A tryptophan on a helix near the C-terminus marks this site on methylated-DNA--[protein]-cysteine S-methyltransferase, a DNA repair protein from Dehalococcoides. Around it lie a phenylalanine, an arginine and proline-bearing loops, which a 65-residue minibinder faces with its second and third helices.

Target sequence: MSRVTPNGPKPVSSRVKAAAGISWGILEIQPGWVGVMASAQGICRLTLPQPGQTEALAELNPPAETIRTDSLFHPLATKLESYFQGNSTDFPFSLDLSGYTPFESQVFKTCALIPYGQTASYGQIARRIGRPKAARAVGQALHKNPVPILIPCHRVIAANGKTGGFNGGTNIKCWLLTLETRKPSG

Starting binder: MSEELKRQFREALAQIEELTKVQDAQGRFDLSWIAAFMRLAVRDNDPELLRKALNALREFVKKIQ

A model of the two together, with the target as the first chain:
Amino acid sequence: MSRVTPNGPKPVSSRVKAAAGISWGILEIQPGWVGVMASAQGICRLTLPQPGQTEALAELNPPAETIRTDSLFHPLATKLESYFQGNSTDFPFSLDLSGYTPFESQVFKTCALIPYGQTASYGQIARRIGRPKAARAVGQALHKNPVPILIPCHRVIAANGKTGGFNGGTNIKCWLLTLETRKPSG
Amino acid sequence: MSEELKRQFREALAQIEELTKVQDAQGRFDLSWIAAFMRLAVRDNDPELLRKALNALREFVKKIQ
């Protein structure tokens, strides 16, 4: 069946998908560089910002049979730029989480529901998914998060509420949480 | 934002410029994050964020000494 006339236009931002196989890109998003991959189903890997293109590529580590197509990811780059400028930003992109266990996928999907500027504890996530004693396993799953920021694992914190200041000066999770929870005047 | 905090902002930006000249890639990246948050804090009149970023710069300087 031909798809000559699609059923209504979709927003450009929701159609970051590879045409075939895996596509990837390296995006300059101040103050750093972000690597990203997408499959036909959607975005499947995103790096946190890196010091340079070489570092972003190394962290992304795309397989040899993949295609670099930075322009595919321009809608994502626009959203990430807005996010890092301190704006409340949604990321309405399809994700491909097909390589994860049912438990891991449930954790990621529940984490993705935490609103911008809010936090949840590992125990709260565990309770929400019907596994109230699985807080440690939730943390282990979130450590495997393939698309940080889009799946906002930085919004998941320990039950004692410790968010840390700028300990270590370069803790990106702390910077992301600080960015989202700041209270500007006016 | 207090005049003292504005002075600290200007001094810190000048310090970041000088430090950046002698840092490796990771150091330059760390300083660029600090500067970005300092500029955001001033843009949005957010003294608490500025104080946090200035503290991060002080910790960076301690680490490289």

All structures and binding effects described here are computed rather than measured. Each variant is compared with its parent, the best design so far, and its edits are carried forward only if it becomes the new parent.

## Variant 1: p.Asp30Leu

Binder Asp30, on helix 2, rests against target Thr170. With leucine in its place, predicted affinity is essentially unchanged. Leu30 finds no lasting partner, and binder Asn45 loses a backbone hydrogen bond to target Ser185, suggesting that neither contact contributes much.

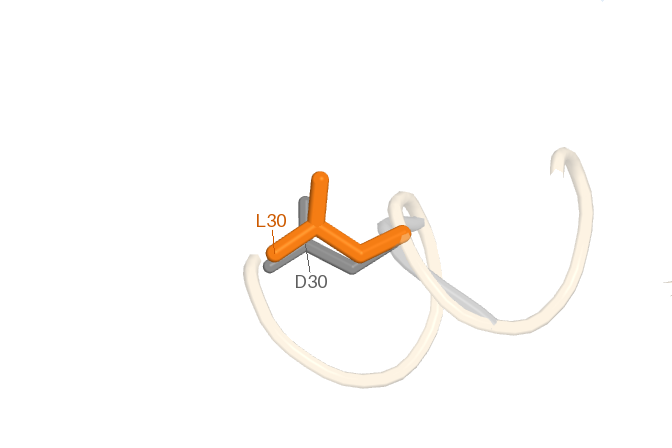
The p.Asp30Leu edit, with the old binder laid onto the new pose, shows the old side chain in gray and the new in orange; target residues, blue elsewhere, are too distant to draw. In every panel, a dashed line is a polar contact in that particular model; the discussion ignores those that don't recur across predictions.

## Variant 2: p.Phe37Leu

Leucine replaces binder Phe37, which lies against target Trp175 and Leu179. The variant is predicted to bind more weakly, and its position on the target is uncertain. Leucine is still hydrophobic, so the ring's size and flat face probably matter.

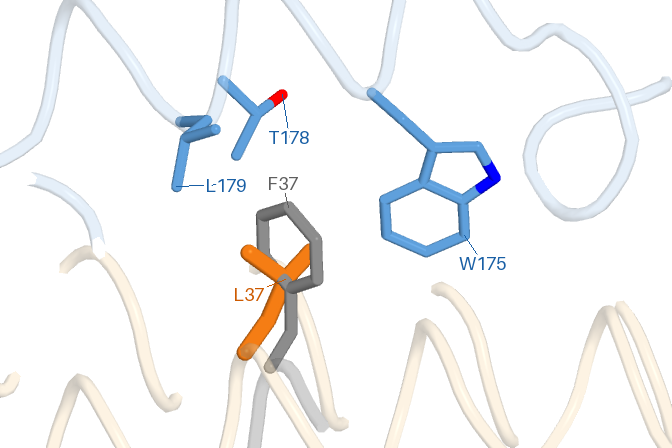
The p.Phe37Leu edit beside target Trp175, Thr178 and Leu179.

## Variant 3: p.Ala56Val

On helix 3, binder Ala56 touches target Phe166 and Trp175. Enlarging it to valine leaves predicted affinity about level. Valine meets the same two rings, which apparently accommodate the extra methyl groups without benefit.

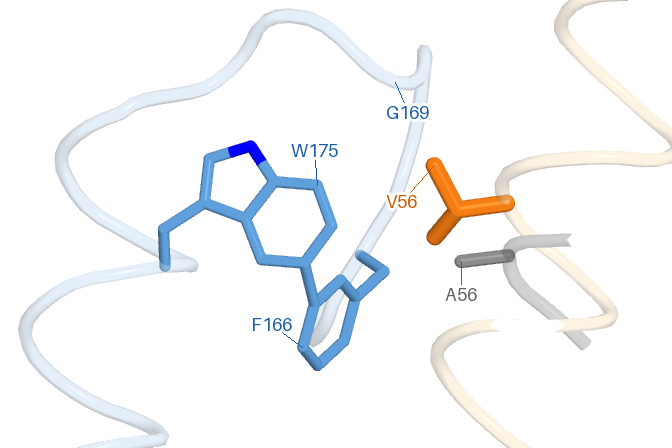
The p.Ala56Val edit with target Phe166, Gly169 and Trp175.

## Variant 4: p.Ala36Phe

Binder Ala36, a helix 2 residue with no persistent target contact, becomes phenylalanine. The edit is predicted to stabilize the complex, and this variant becomes the parent. The ring reaches target Gln30, Pro31 and Phe84, probably covering nonpolar surface that a methyl group leaves open. Other contacts rearrange: binder Arg43 gains a hydrogen bond to target Gln85, while binder Asp46 loses its salt bridge to target Arg182.

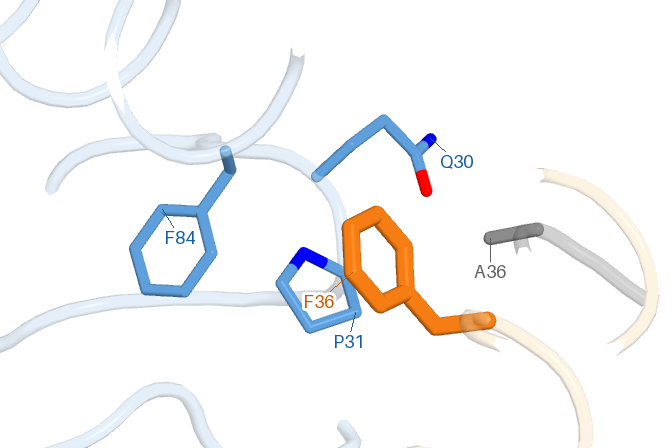
The p.Ala36Phe edit with target Gln30, Pro31 and Phe84.

## Variant 5: p.Phe36Glu

Glutamate replaces binder Phe36, the ring against target Gln30, Pro31 and Phe84. Predicted affinity falls sharply, and no reliable bound arrangement emerges. A carboxylate is costly to strip of water, and this patch probably offers little in return.

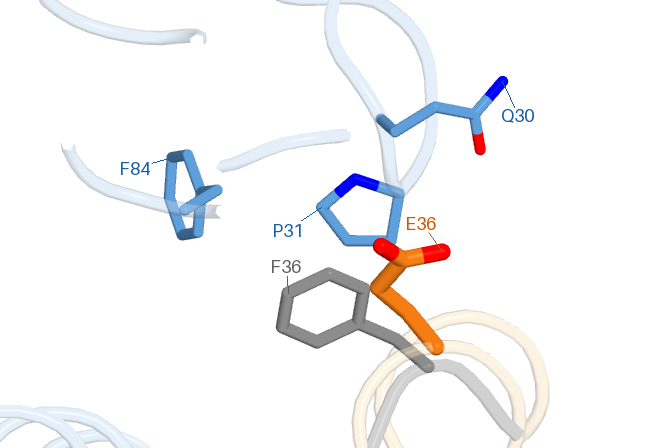
The p.Phe36Glu edit with target Gln30, Pro31 and Phe84.

## Variant 6: p.Phe29Leu/p.Asp46Phe

Binder Phe29 contacts target Pro49, Gln50, Pro51 and Ile172, while Asp46, in a binder loop, grazes target Arg182. With leucine and phenylalanine in their respective places, the variant is predicted to bind more weakly. The binder shifts, leaving Leu29 just brushing target Gln50 and Phe46 against target Thr178, Leu179 and Arg182. The shift may cost more than the new packing returns, but this variant cannot separate the edits.

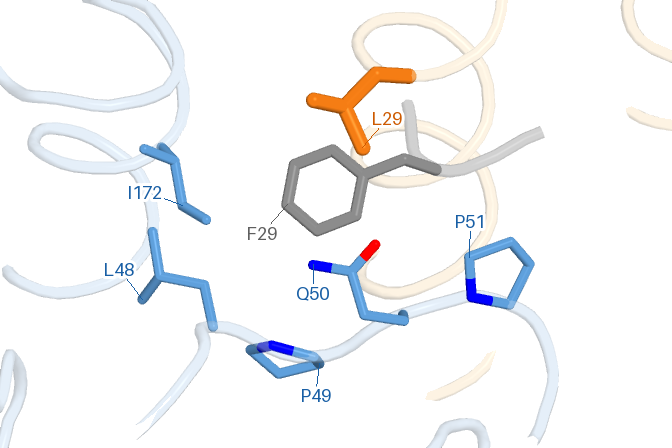
The p.Phe29Leu edit with target Leu48, Pro49, Gln50, Pro51 and Ile172.

## Variant 7: p.Phe36Val

Binder Phe36, spanning target Gln30, Pro31 and Phe84, is shortened to valine. This is predicted to destabilize the complex. Valine retains only Pro31 of the three, so the position seems to need reach as well as nonpolar character.

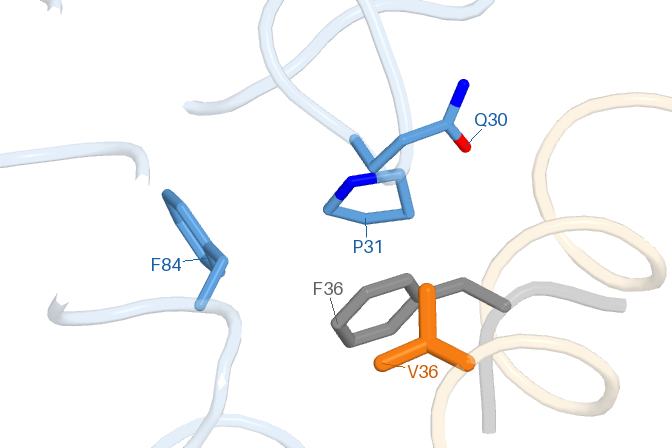
The p.Phe36Val edit with target Gln30, Pro31 and Phe84.

## Variant 8: p.Leu40Trp/p.Ala53Ile

Tryptophan replaces binder Leu40, which leans on target Arg182, and isoleucine replaces binder Ala53, which skims target Trp175. The variant is predicted to bind far more weakly and cannot be placed with confidence. Crowding is plausible because both side chains grow, though either or both could be responsible.

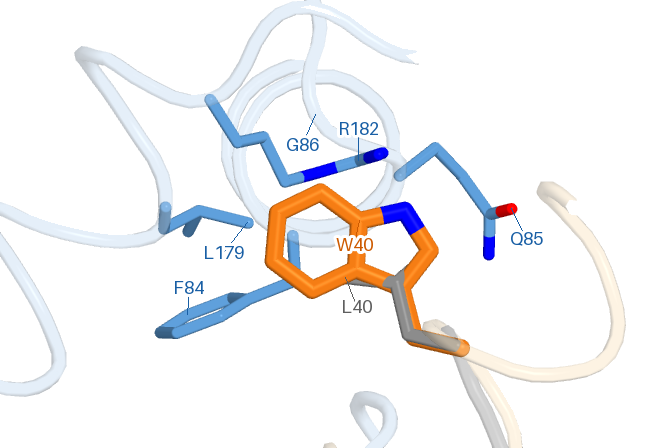
The p.Leu40Trp edit, laid onto the parent's pose, with target Phe84, Gln85, Leu179 and Arg182.

## Variant 9: p.Phe29Leu

This time binder Phe29 alone becomes leucine, removing the ring beside target Pro49, Gln50, Pro51 and Ile172. Predicted affinity hardly moves. Leucine keeps Gln50 and Pro51, and binder Asp46 regains its salt bridge to target Arg182. The loss in variant 6 therefore probably arises from p.Asp46Phe, alone or through the combination.

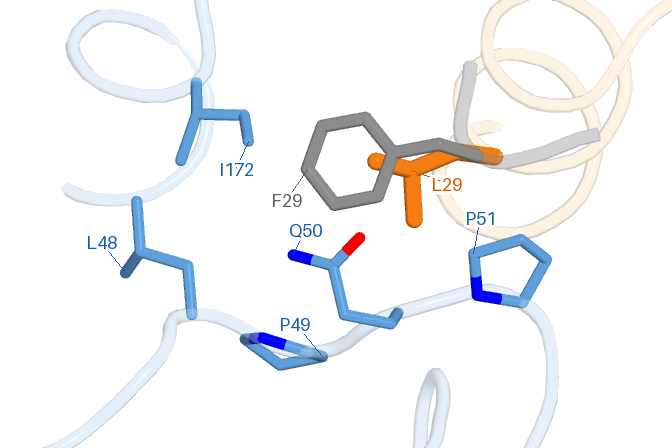
The p.Phe29Leu edit beside target Leu48, Pro49, Gln50, Pro51 and Ile172.

## Variant 10: p.Phe37Asp

Aspartate takes the place of binder Phe37, next to target Trp175 and Leu179. The edit is predicted to destabilize the complex severely, leaving no dependable pose. It likely compounds the loss of the ring by setting a charge against hydrophobic surface.

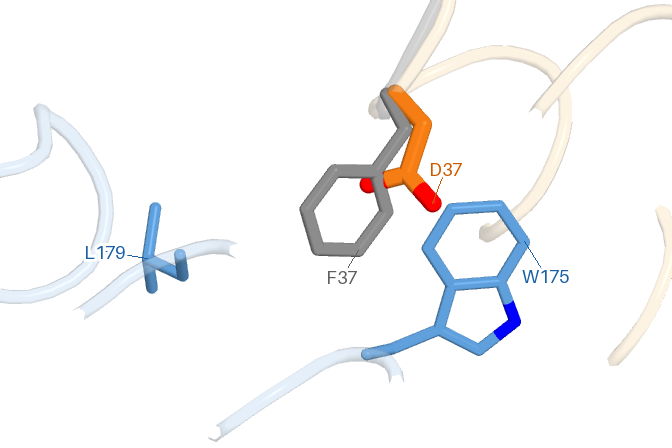
The p.Phe37Asp edit, laid onto the parent's pose, with target Trp175 and Leu179.

## Variant 11: p.Leu49Gly

Binder Leu49, on helix 3, makes only glancing contact with target Trp175, Thr178 and Arg182. When it becomes glycine, predicted affinity falls. Glycine has no regular target partner, but losing such light contacts hardly explains the result. Its flexibility may instead loosen the binder's own helix.

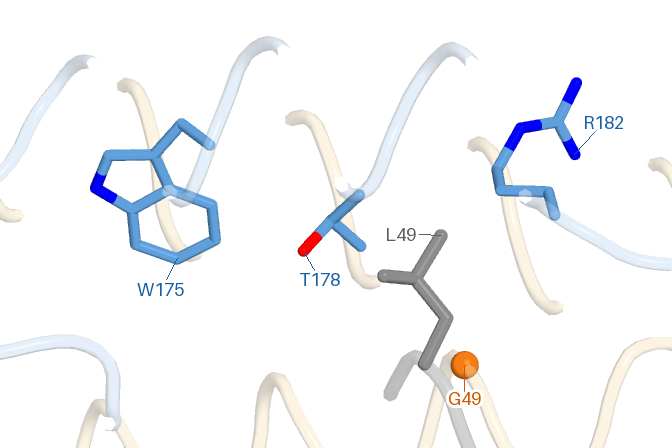
The p.Leu49Gly edit with target Trp175, Thr178 and Arg182.

## Variant 12: p.Asp30Asn

Binder Asp30, which in this parent only brushes target Thr170, becomes its neutral amide. The variant is predicted to bind about as tightly as before. Asn30 hydrogen-bonds to the backbone of target Gly168 and touches target Gly169, perhaps merely trading a bond with water for one with protein.

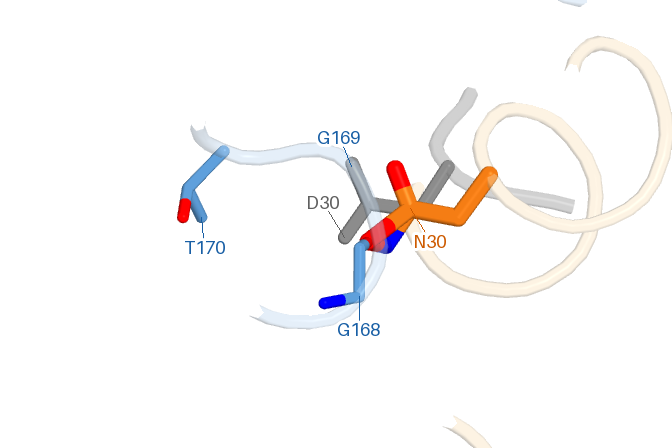
The p.Asp30Asn edit with target Gly168, Gly169 and Thr170.

## Variant 13: p.Asp46Glu/p.Leu49Tyr

Binder Asp46 and Leu49 both graze target Arg182, the leucine also skimming target Trp175 and Thr178. Changing them to glutamate and tyrosine is predicted to destabilize the complex. Glu46 forms a salt bridge with target Arg182 and Tyr49 meets target Thr178 and Arg182, while binder Phe29 loses target Pro49. These contacts do not clearly explain the decline, and neither edit can be singled out.

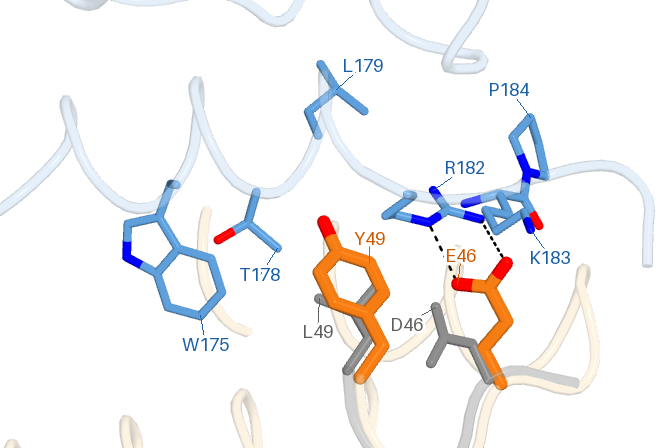
The p.Asp46Glu/p.Leu49Tyr edits with target Trp175, Thr178, Leu179 and Arg182.

## Variant 14: p.Ser32Phe

Phenylalanine replaces binder Ser32, a helix 2 residue touching only target Pro51. Predicted affinity rises greatly, making this variant the parent. The ring contacts target Pro31 and Gly32 on one loop and Pro49, Gln50 and Pro51 on another, while binder Phe29 gives up the latter two prolines. Aromatic faces pair well with proline rings, and bridging both loops probably accounts for the gain.

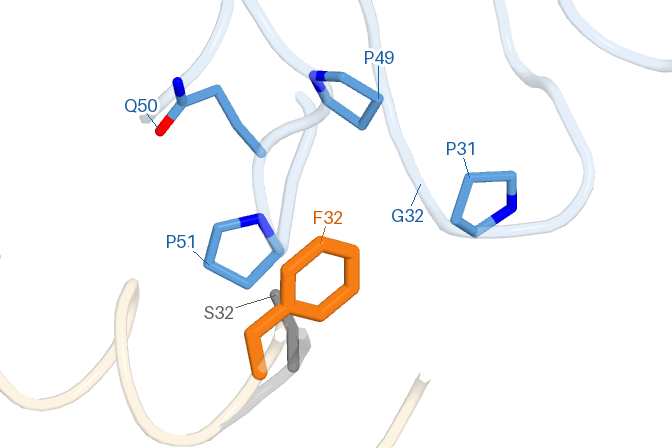
The p.Ser32Phe edit with target Pro31, Gly32, Pro49, Gln50 and Pro51.

## Variant 15: p.Arg28Phe

Binder Arg28, in marginal contact with target Glu55, becomes phenylalanine. The variant is predicted to bind more weakly, although the ring settles against target Pro51 and Glu55. A positive charge may suit that acidic neighbor better, even without a steady salt bridge.

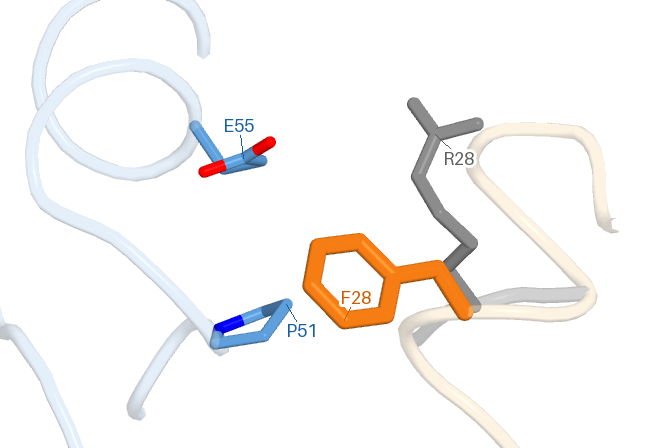
The p.Arg28Phe edit with target Pro51 and Glu55.

## Variant 16: p.Gln26Thr

Threonine replaces binder Gln26, a helix 2 residue with no sustained target contact. Predicted affinity stays about the same. Threonine finds no partner either, as expected for a position outside the interface.

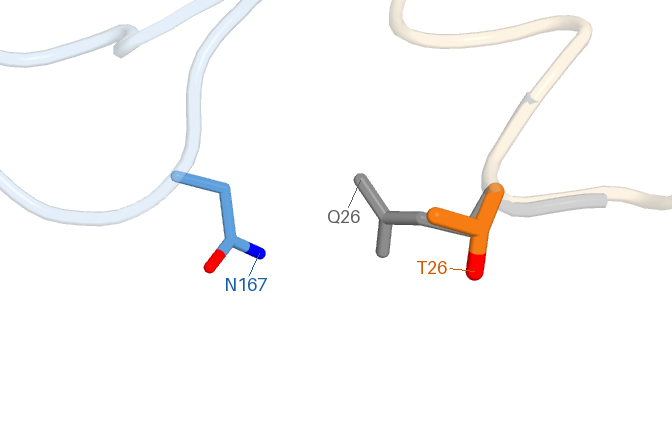
The p.Gln26Thr edit with target Asn167.

## Variant 17: p.Trp33Met

Binder Trp33 sits among target Pro49, Phe84 and Ile172. With methionine there, predicted affinity falls steeply. Only the Ile172 contact survives, suggesting that a thin, flexible chain cannot span these separate target segments as the broad indole does.

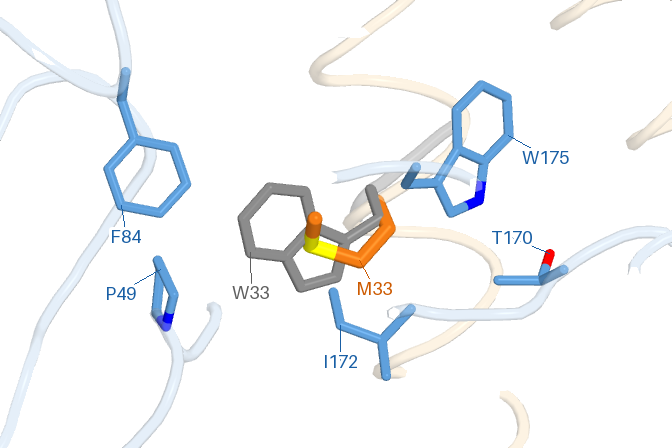
The p.Trp33Met edit with target Pro49, Phe84, Thr170, Ile172 and Trp175.

## Variant 18: p.Phe29Tyr/p.Phe36Tyr

Two binder rings each gain a hydroxyl: Phe29, now against target Leu48 and Gln50, and Phe36, against target Pro31 and Phe84. The variant is predicted to bind more tightly and becomes the parent. Tyr29 hydrogen-bonds to the backbone of target Pro49 while touching Gln50 and Pro51, and Tyr36 bonds to the backbone of target Phe84 while touching Gln30 and Pro31. Adding polar bonds while keeping ring packing probably helps, though each edit's share is unknown.

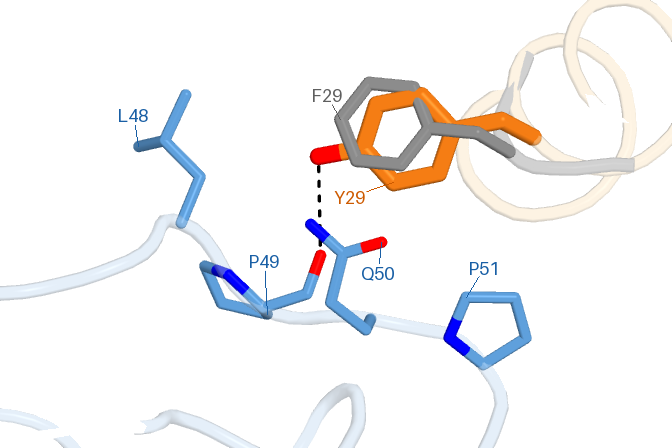
The p.Phe29Tyr edit with target Leu48, Pro49, Gln50 and Pro51.

## What the target favors

The best design overall carries p.Phe29Tyr/p.Ser32Phe/p.Ala36Tyr and is predicted to bind far more tightly than the starting binder, with a confidently modelled interface.

Its sequence: MSEELKRQFREALAQIEELTKVQDAQGRYDLFWIAYFMRLAVRDNDPELLRKALNALREFVKKIQ

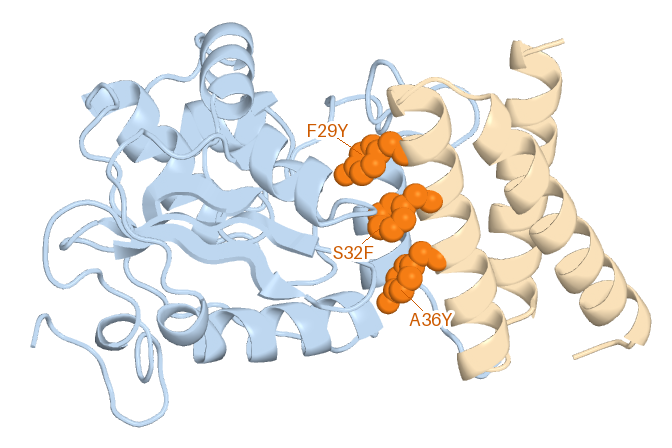
The whole final complex, with the target pale blue, the binder pale orange and side chains that differ from the start as orange spheres.

The predictions favor an aromatic face on binder helix 2. Trp33 and Phe37 supply broad rings for the hydrophobic surface around target Phe84, Ile172, Trp175 and Leu179. Binder Phe32 bridges the target's two proline-bearing loops, and a ring at binder position 36 reaches target Pro31 and Phe84. Position 29 tolerates leucine in an earlier parent, but tyrosines at 29 and 36 are favored as a pair, each bonding to target backbone.

At the rim, the best design keeps binder Leu40, Asp44, Asp46 and Leu49 around target Arg182, while the edits tried at binder positions 26, 30 and 56 make little difference. The predictions disfavor smaller side chains at 33, 36 and 37, acids at 36 or 37 especially, along with glycine at 49, phenylalanine at 28, and the paired enlargements at 40 and 53 or at 46 and 49.